Client: The target is a DUF1822 family protein from Cyanobacteriota.

Target sequence: MKPKFKTLEAWHQAELLMQPALIRLVDNIRSQVEPTDWKATYEEVQTPIPGYVLCLERNGEQHQFDLWEMCYKICFRDYTPTHAPGETTEVDIDTSLIEAETGEVAWQELEVKAKRVVTEVLAGLKLGTMSLD

Starting minibinder: QIDPDANEELFDELFEEFKEFFKYIIDFIEALARRRKDGGGGGASSRSEAERIMARFQIWQAERRQ

Consultant: All the structures and binding effects we discuss are computed predictions, not experimental findings.

Client: Is the binder's Glu17Met variant predicted to bind better than the starting design?

Consultant: No, predicted comparable. In the binder's first helix, Glu17 hydrogen-bonds to target Gln19 but lies near the like charge of target Glu15. Methionine removes both interactions and only grazes target Glu15 and Met18, so the loss and the relief may cancel. The starting design remains the incumbent, our best so far.

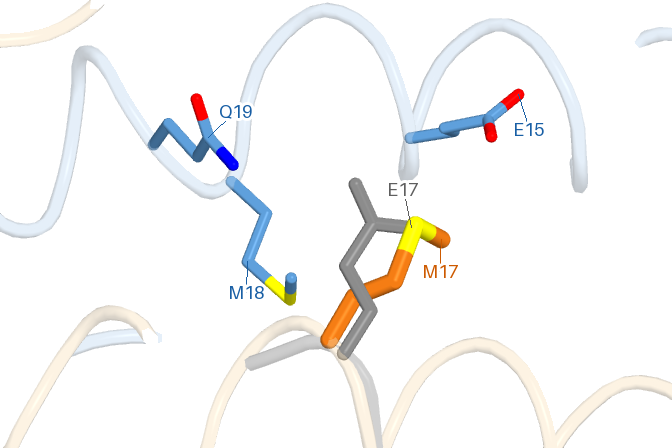
Glu17Met beside target Glu15, Met18 and Gln19, with the old side chain gray, the new one orange and target residues blue. Each close-up shows one of several predicted models, with close polar atoms joined by dashes; the text counts only contacts that most of the models share.

Client: Would Leu10Met with Ala33Ser be expected to raise or lower binding relative to the incumbent?

Consultant: Neither, most likely. Binder Met10 still touches target Trp11, but lacks leucine's backbone hydrogen bond to it and the contact with target Leu8. Farther along the first helix, serine rests against target Arg30 just as alanine does. Neither mutation is kept.

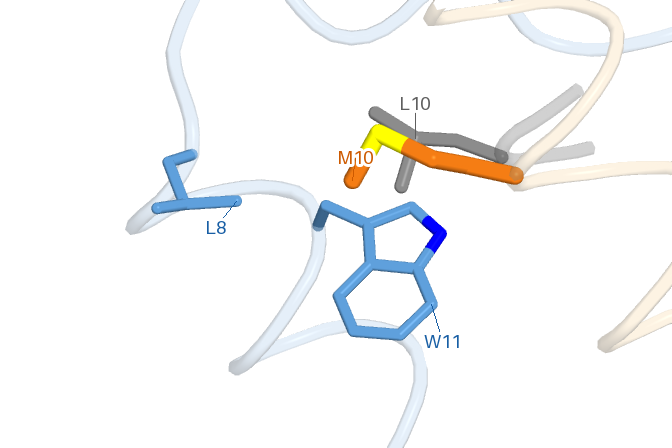
Leu10Met with target Leu8 and Trp11.

Client: Does Gln1Met with Lys23Glu weaken or strengthen the association?

Consultant: It is predicted to do neither. Before and after, binder position 1 only brushes target Lys6, and position 23 target Tyr52. Such marginal contact may be why even a charge reversal is tolerated.

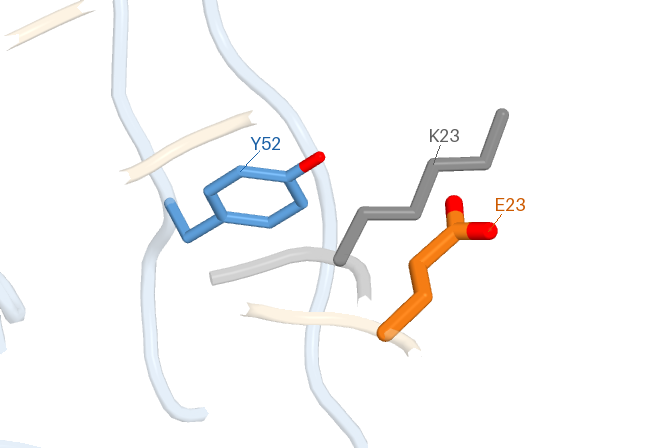
Lys23Glu with target Tyr52.

Client: Give me a call on Ile2Val with Phe11Trp: keep, cut or indifferent?

Consultant: Indifferent; predicted binding is flat. In the binder's opening loop, the shorter valine holds target Thr7 and Leu8 but lets go of Phe5. In the first helix, the larger tryptophan retains target Lys2 and Pro3 and adds Phe5 and Trp68. The mutations could offset each other, or both could matter little.

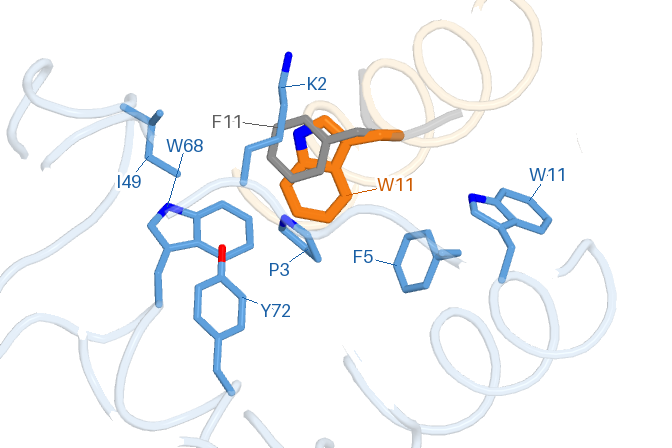
Phe11Trp with target Lys2, Pro3, Phe5 and Trp68.

Client: True or false: compared with the incumbent, Ala50Tyr changes binding very little.

Consultant: True, as modelled. Ala50, in the binder's second helix, touches target Ile23 and Trp107, and tyrosine reaches Pro20 too. However, binder Met54 loses target Pro20 and Ile23, so the ring seems to take over surface that a neighbor already covers.

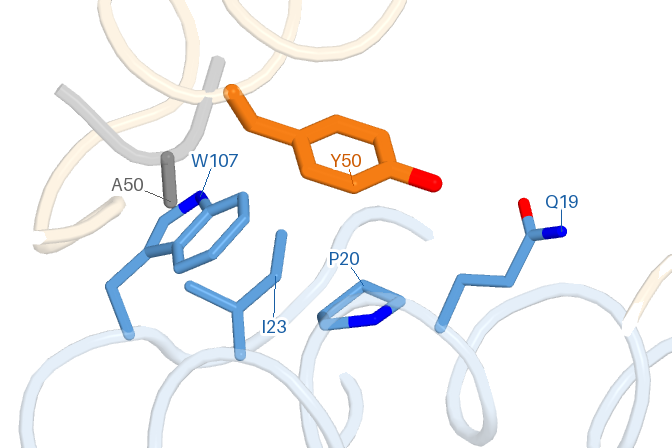
Ala50Tyr with target Pro20, Ile23 and Trp107.

Client: Would you class binding after Asn7Glu as increased, decreased or unchanged?

Consultant: Unchanged in the prediction. Binder Asn7 lies against target Lys4 and hydrogen-bonds to the backbone of target Phe5. Glutamate, which lacks asparagine's amide donor, keeps only the Lys4 contact. That bond appears dispensable in this design.

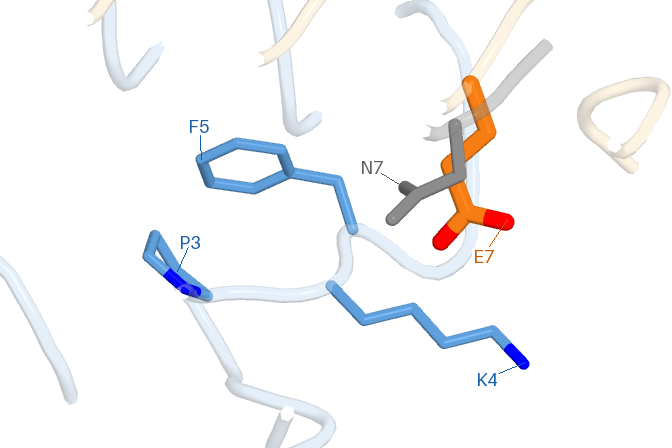
Asn7Glu with target Pro3, Lys4 and Phe5.

Client: Is the design with Phe15Val and Ser46Arg predicted to be the better binder?

Consultant: No, predicted comparable. Valine meets target Ile49, Pro50 and Trp68 as phenylalanine does, suggesting that binder position 15 needs no ring. In the second helix, arginine replaces a scarcely engaged serine and forms a salt bridge with target Asp27, though repulsion from nearby target Arg30 may offset it.

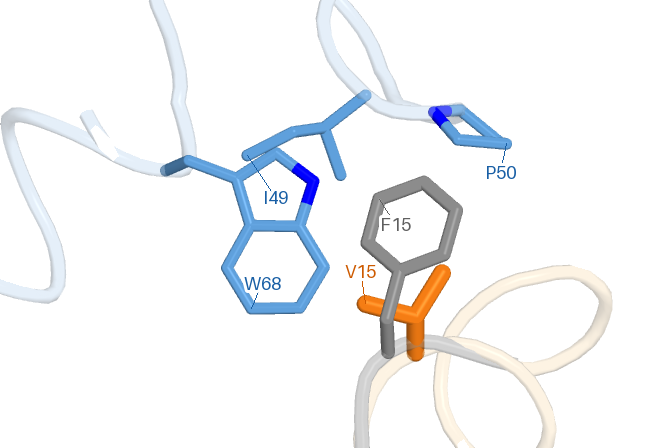
Phe15Val with target Ile49, Pro50 and Trp68.

Client: Would Ile26Phe with Ala50Leu be expected to raise or lower binding?

Consultant: Lower it, most likely. In the incumbent, binder Ile26 sits against target Tyr42 and Tyr52, and binder Ala50 against target Ile23 and Trp107. The mutant cannot be placed reliably on the target, so there are no new contacts to interpret. Since position 50 tolerates tyrosine, crowding at 26 is plausible, but neither mutation is tested alone.

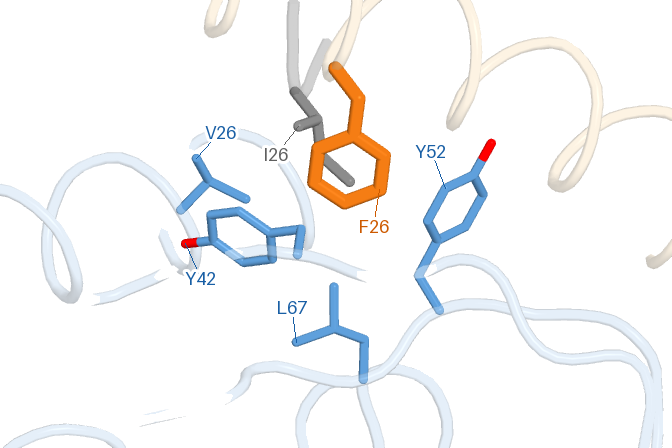
Ile26Phe with target Val26, Tyr42, Tyr52 and Leu67.

Client: Does Ser46Pro with Arg47Gln weaken or strengthen the association?

Consultant: Neither, according to the prediction. Binder position 46 stays at the fringe, near target Arg24. Glutamine at 47 keeps touching target Trp107 but gives up arginine's salt bridge with target Glu104. A new bridge between binder Lys19 and target Glu44 may compensate.

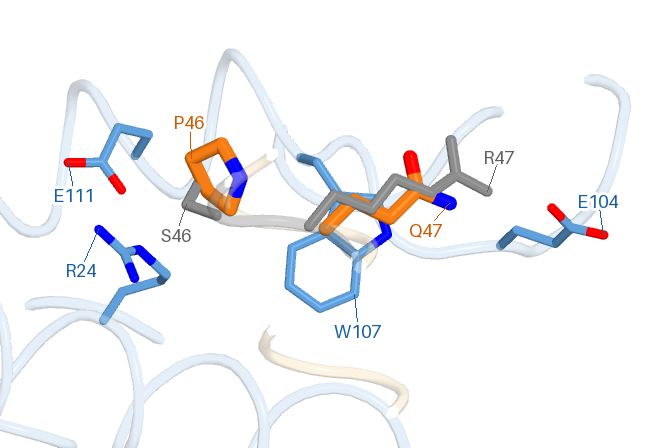
Ser46Pro and Arg47Gln with target Arg24, Glu104, Trp107 and Glu111.

Client: Keep, cut or indifferent on Leu10Tyr with Glu51His?

Consultant: Indifferent; computed binding is level. Tyrosine reproduces leucine's contacts with target Leu8 and Trp11, including the backbone hydrogen bond. Binder position 51 goes from skimming target Trp107 to having no consistent partner, so it seems to have little to lose.

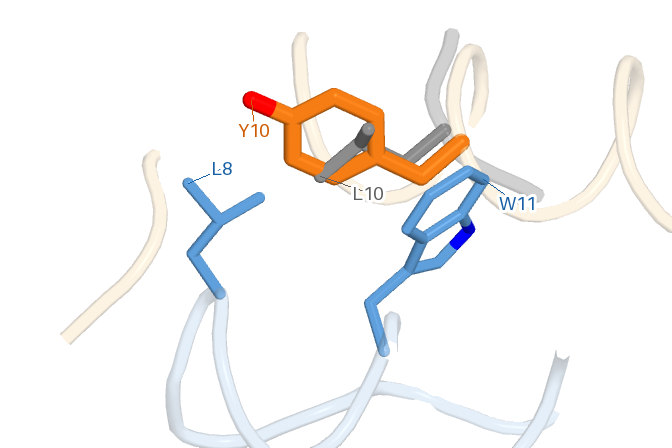
Leu10Tyr with target Leu8 and Trp11.

Client: True or false: Glu8Ile makes little difference to binding.

Consultant: True, as predicted. Binder Glu8 forms a salt bridge with target Lys2, whereas isoleucine merely grazes target Thr88. Binder Asp12 pairs with that lysine instead, which may cover the loss. The starting design is still the incumbent.

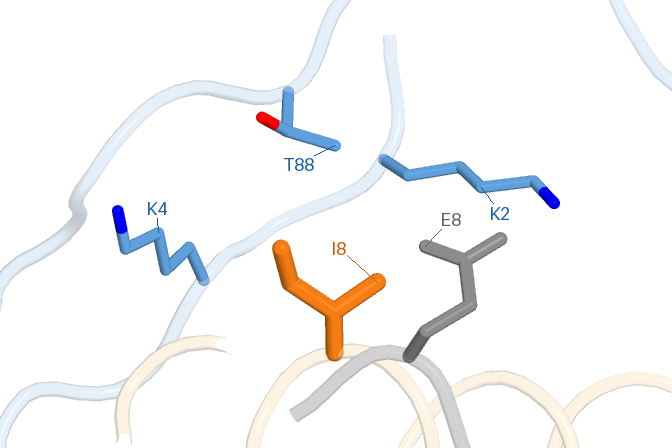
Glu8Ile with target Lys2, Lys4 and Thr88.

Client: Classify binding after Phe22Met: increased, decreased or unchanged?

Consultant: Increased, by a large predicted margin. Midway along the binder's first helix, Phe22 touches target Leu22 and Tyr52. Methionine keeps both and extends to target Gly51, Leu67 and Trp68. Its flexible, unbranched chain probably follows this hydrophobic surface better than a rigid ring can.

Contacts also change elsewhere: target Arg30, for instance, leaves binder Ala33 and engages binder Ser46 and Glu49. This design becomes the incumbent.

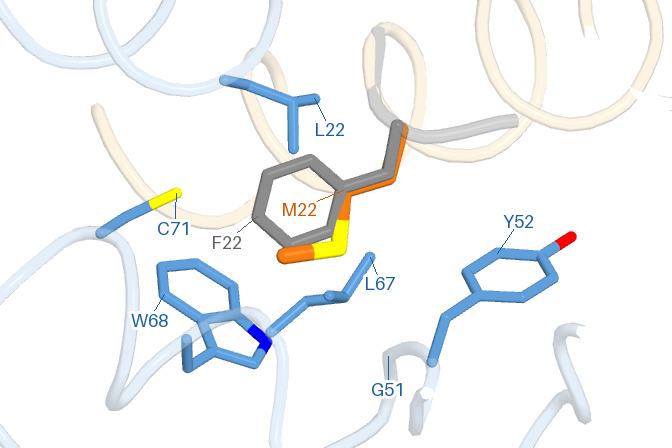
Phe22Met with target Leu22, Gly51, Tyr52, Leu67 and Trp68.

Client: Is adding Leu14Phe and Ile53Leu predicted to give a better binder?

Consultant: Yes, predicted better. Binder Leu14 touches target Ala14 and Glu15, while phenylalanine spans target Trp11, Glu15, Met18 and Trp68, largely aromatic and sulfur-bearing neighbors that suit a ring. In the second helix, leucine retains isoleucine's contacts with target Ile23 and Asp27 and adds Val26. Either mutation could account for the gain, and both join Met22 in the incumbent.

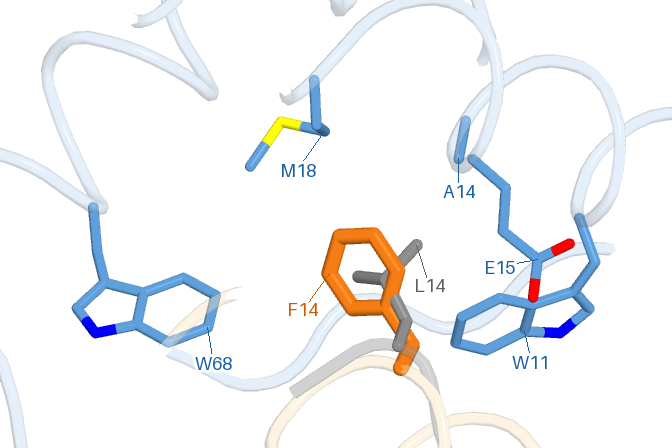
Leu14Phe with target Trp11, Ala14, Glu15, Met18 and Trp68.

Client: Relative to that incumbent, would Asn7Phe with the reversion Leu53Ile be expected to raise or lower binding?

Consultant: Lower it, most likely. Binder Asn7 now hydrogen-bonds to target Trp11 as well as the backbone of target Phe5. Phenylalanine leans on target Leu8 and Trp11, but its side chain cannot make those bonds. Binder Ile53 touches only target Ile23, and the whole binder shifts, with its Phe14 losing target Trp68. The blame cannot be divided between the mutations, and both are dropped.

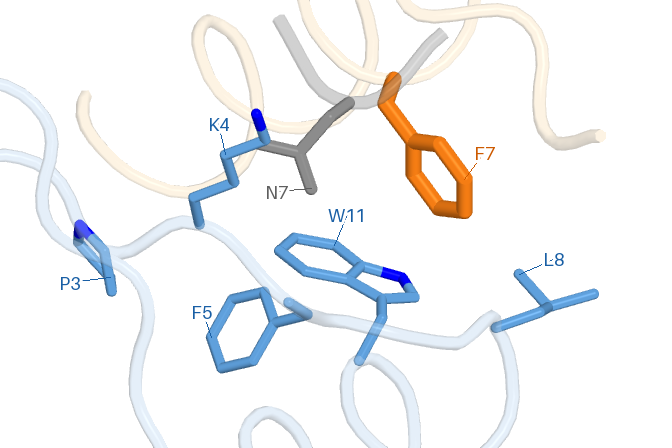
Asn7Phe with target Lys4, Phe5, Leu8 and Trp11.

Client: Does Phe11Trp alone weaken or strengthen the incumbent's association with the target?

Consultant: It is predicted to weaken it. Binder Phe11 contacts target Lys2, Pro3 and Trp11, while the replacement contacts target Pro3, Phe5 and Met18. Binder Asn7 also loses its hydrogen bond to target Trp11.

Paired with Ile2Val in the starting design, this mutation is tolerated. Perhaps the bigger ring has less room now that binder Phe14 also reaches target Met18, though the designs differ in other ways too. Phenylalanine stays.

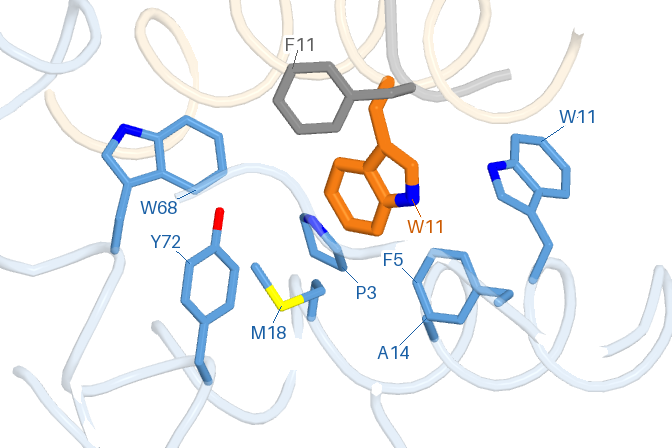
Phe11Trp with target Pro3, Phe5, Trp11 and Met18.

Client: What is your call on Glu49Gln with Phe57Ile: keep, cut or indifferent?

Consultant: Cut; predicted binding worsens sharply. Both lie in the binder's second helix. Glu49 forms a salt bridge with target Arg30, while neutral glutamine finds no lasting contact. Binder Phe57 covers target Gln19, Pro20, Ile23 and Trp107, of which isoleucine reaches only Ile23. A charge pair and a broad aromatic contact vanish together, so either or both could be responsible.

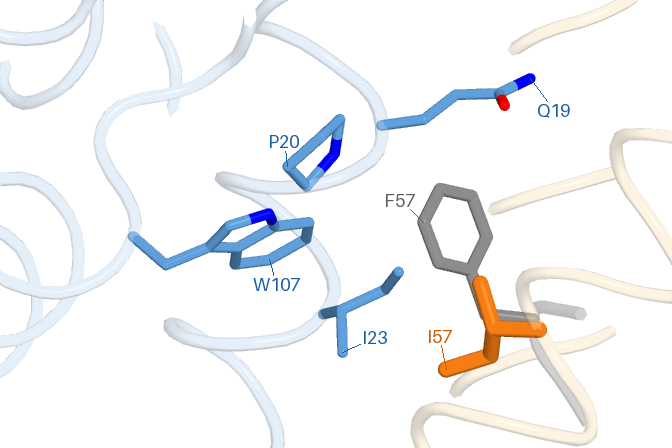
Phe57Ile with target Gln19, Pro20, Ile23 and Trp107.

Client: True or false: Ile25Ala with Phe57Asn changes binding very little.

Consultant: False; modelled binding deteriorates greatly. Shortening binder Ile25 preserves contact with target Leu22 but loses Ile23. The small, polar asparagine at 57 just brushes target Gln19, giving up the ring's whole patch. Both designs lacking binder Phe57 fare far worse, which suggests that the ring matters, although each carries another mutation. The incumbent stands.

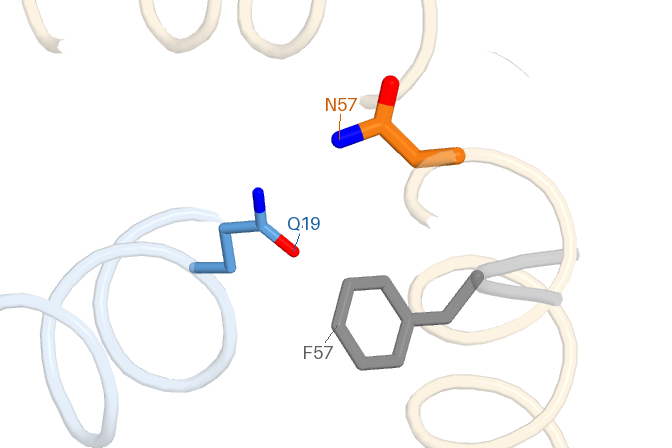
Phe57Asn with target Gln19, the old binder overlaid on the new pose.

Client: How do you classify binding with Phe15Lys and Glu30Arg: increased, decreased or unchanged?

Consultant: Increased, in the prediction. Lysine at binder position 15 loses target Pro50 but still lies against Ile49 and Trp68, presumably using its hydrocarbon stem. Later in the first helix, Glu30 hardly reaches target Tyr42, whereas arginine, a longer side chain and a hydrogen-bond donor, bonds to that residue's backbone. The bond may help, but neither mutation is isolated. Both are carried forward.

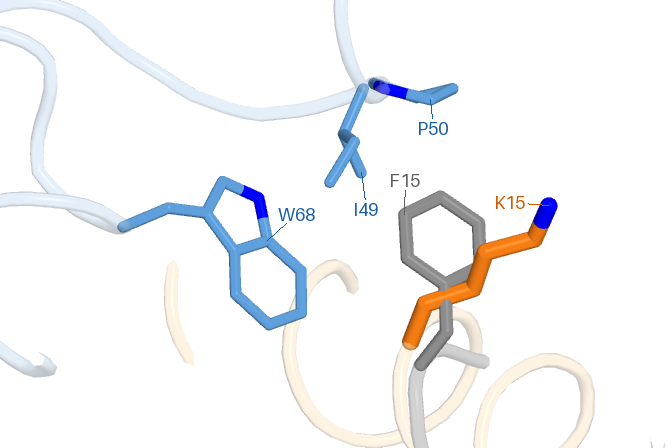
Phe15Lys with target Ile49, Pro50 and Trp68.

Client: Which design is best overall?

Consultant: The one carrying Leu14Phe, Phe15Lys, Phe22Met, Glu30Arg and Ile53Leu. It is predicted to bind far better than the starting design, and its interface is modelled with confidence.

Final sequence: QIDPDANEELFDEFKEEFKEFMKYIIDFIRALARRRKDGGGGGASSRSEAERLMARFQIWQAERRQ

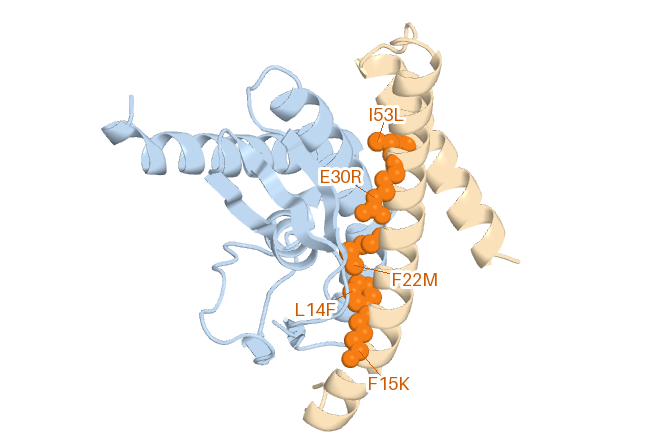
The whole final complex, with the target pale blue, the binder pale orange and side chains that differ from the start as orange spheres.

Client: So what does this target want from a binder?

Consultant: The predictions favor a first helix whose hydrophobic face fits closely over target Trp11, Met18, Leu22, Tyr52 and Trp68. The clearest preference is for flexible methionine over phenylalanine at binder position 22. Binder Phe11, Phe14, Phe18 and Phe21 supply rings, and Ile25, Ile26 and Ile29 continue the face, though positions 18, 21 and 29 are never varied.

On the binder's second helix, the favored designs place Phe57 over target Pro20, Ile23 and Trp107, Leu53 against target Val26, and acidic Glu49 beside target Arg30. On the first, they use binder Asn7 and Arg30 to hydrogen-bond to the target's backbone. Support for these choices, as for Phe14, comes from paired mutations. Binder positions 8, 10, 15 and 17 appear more forgiving.

The predictions argue against tryptophan at binder position 11 in the improved design and, less directly, against shrinking 25 or 57, neutralizing 49, or putting phenylalanine at 7 or 26. Extra bulk over surface that a neighbor already covers brings no expected gain.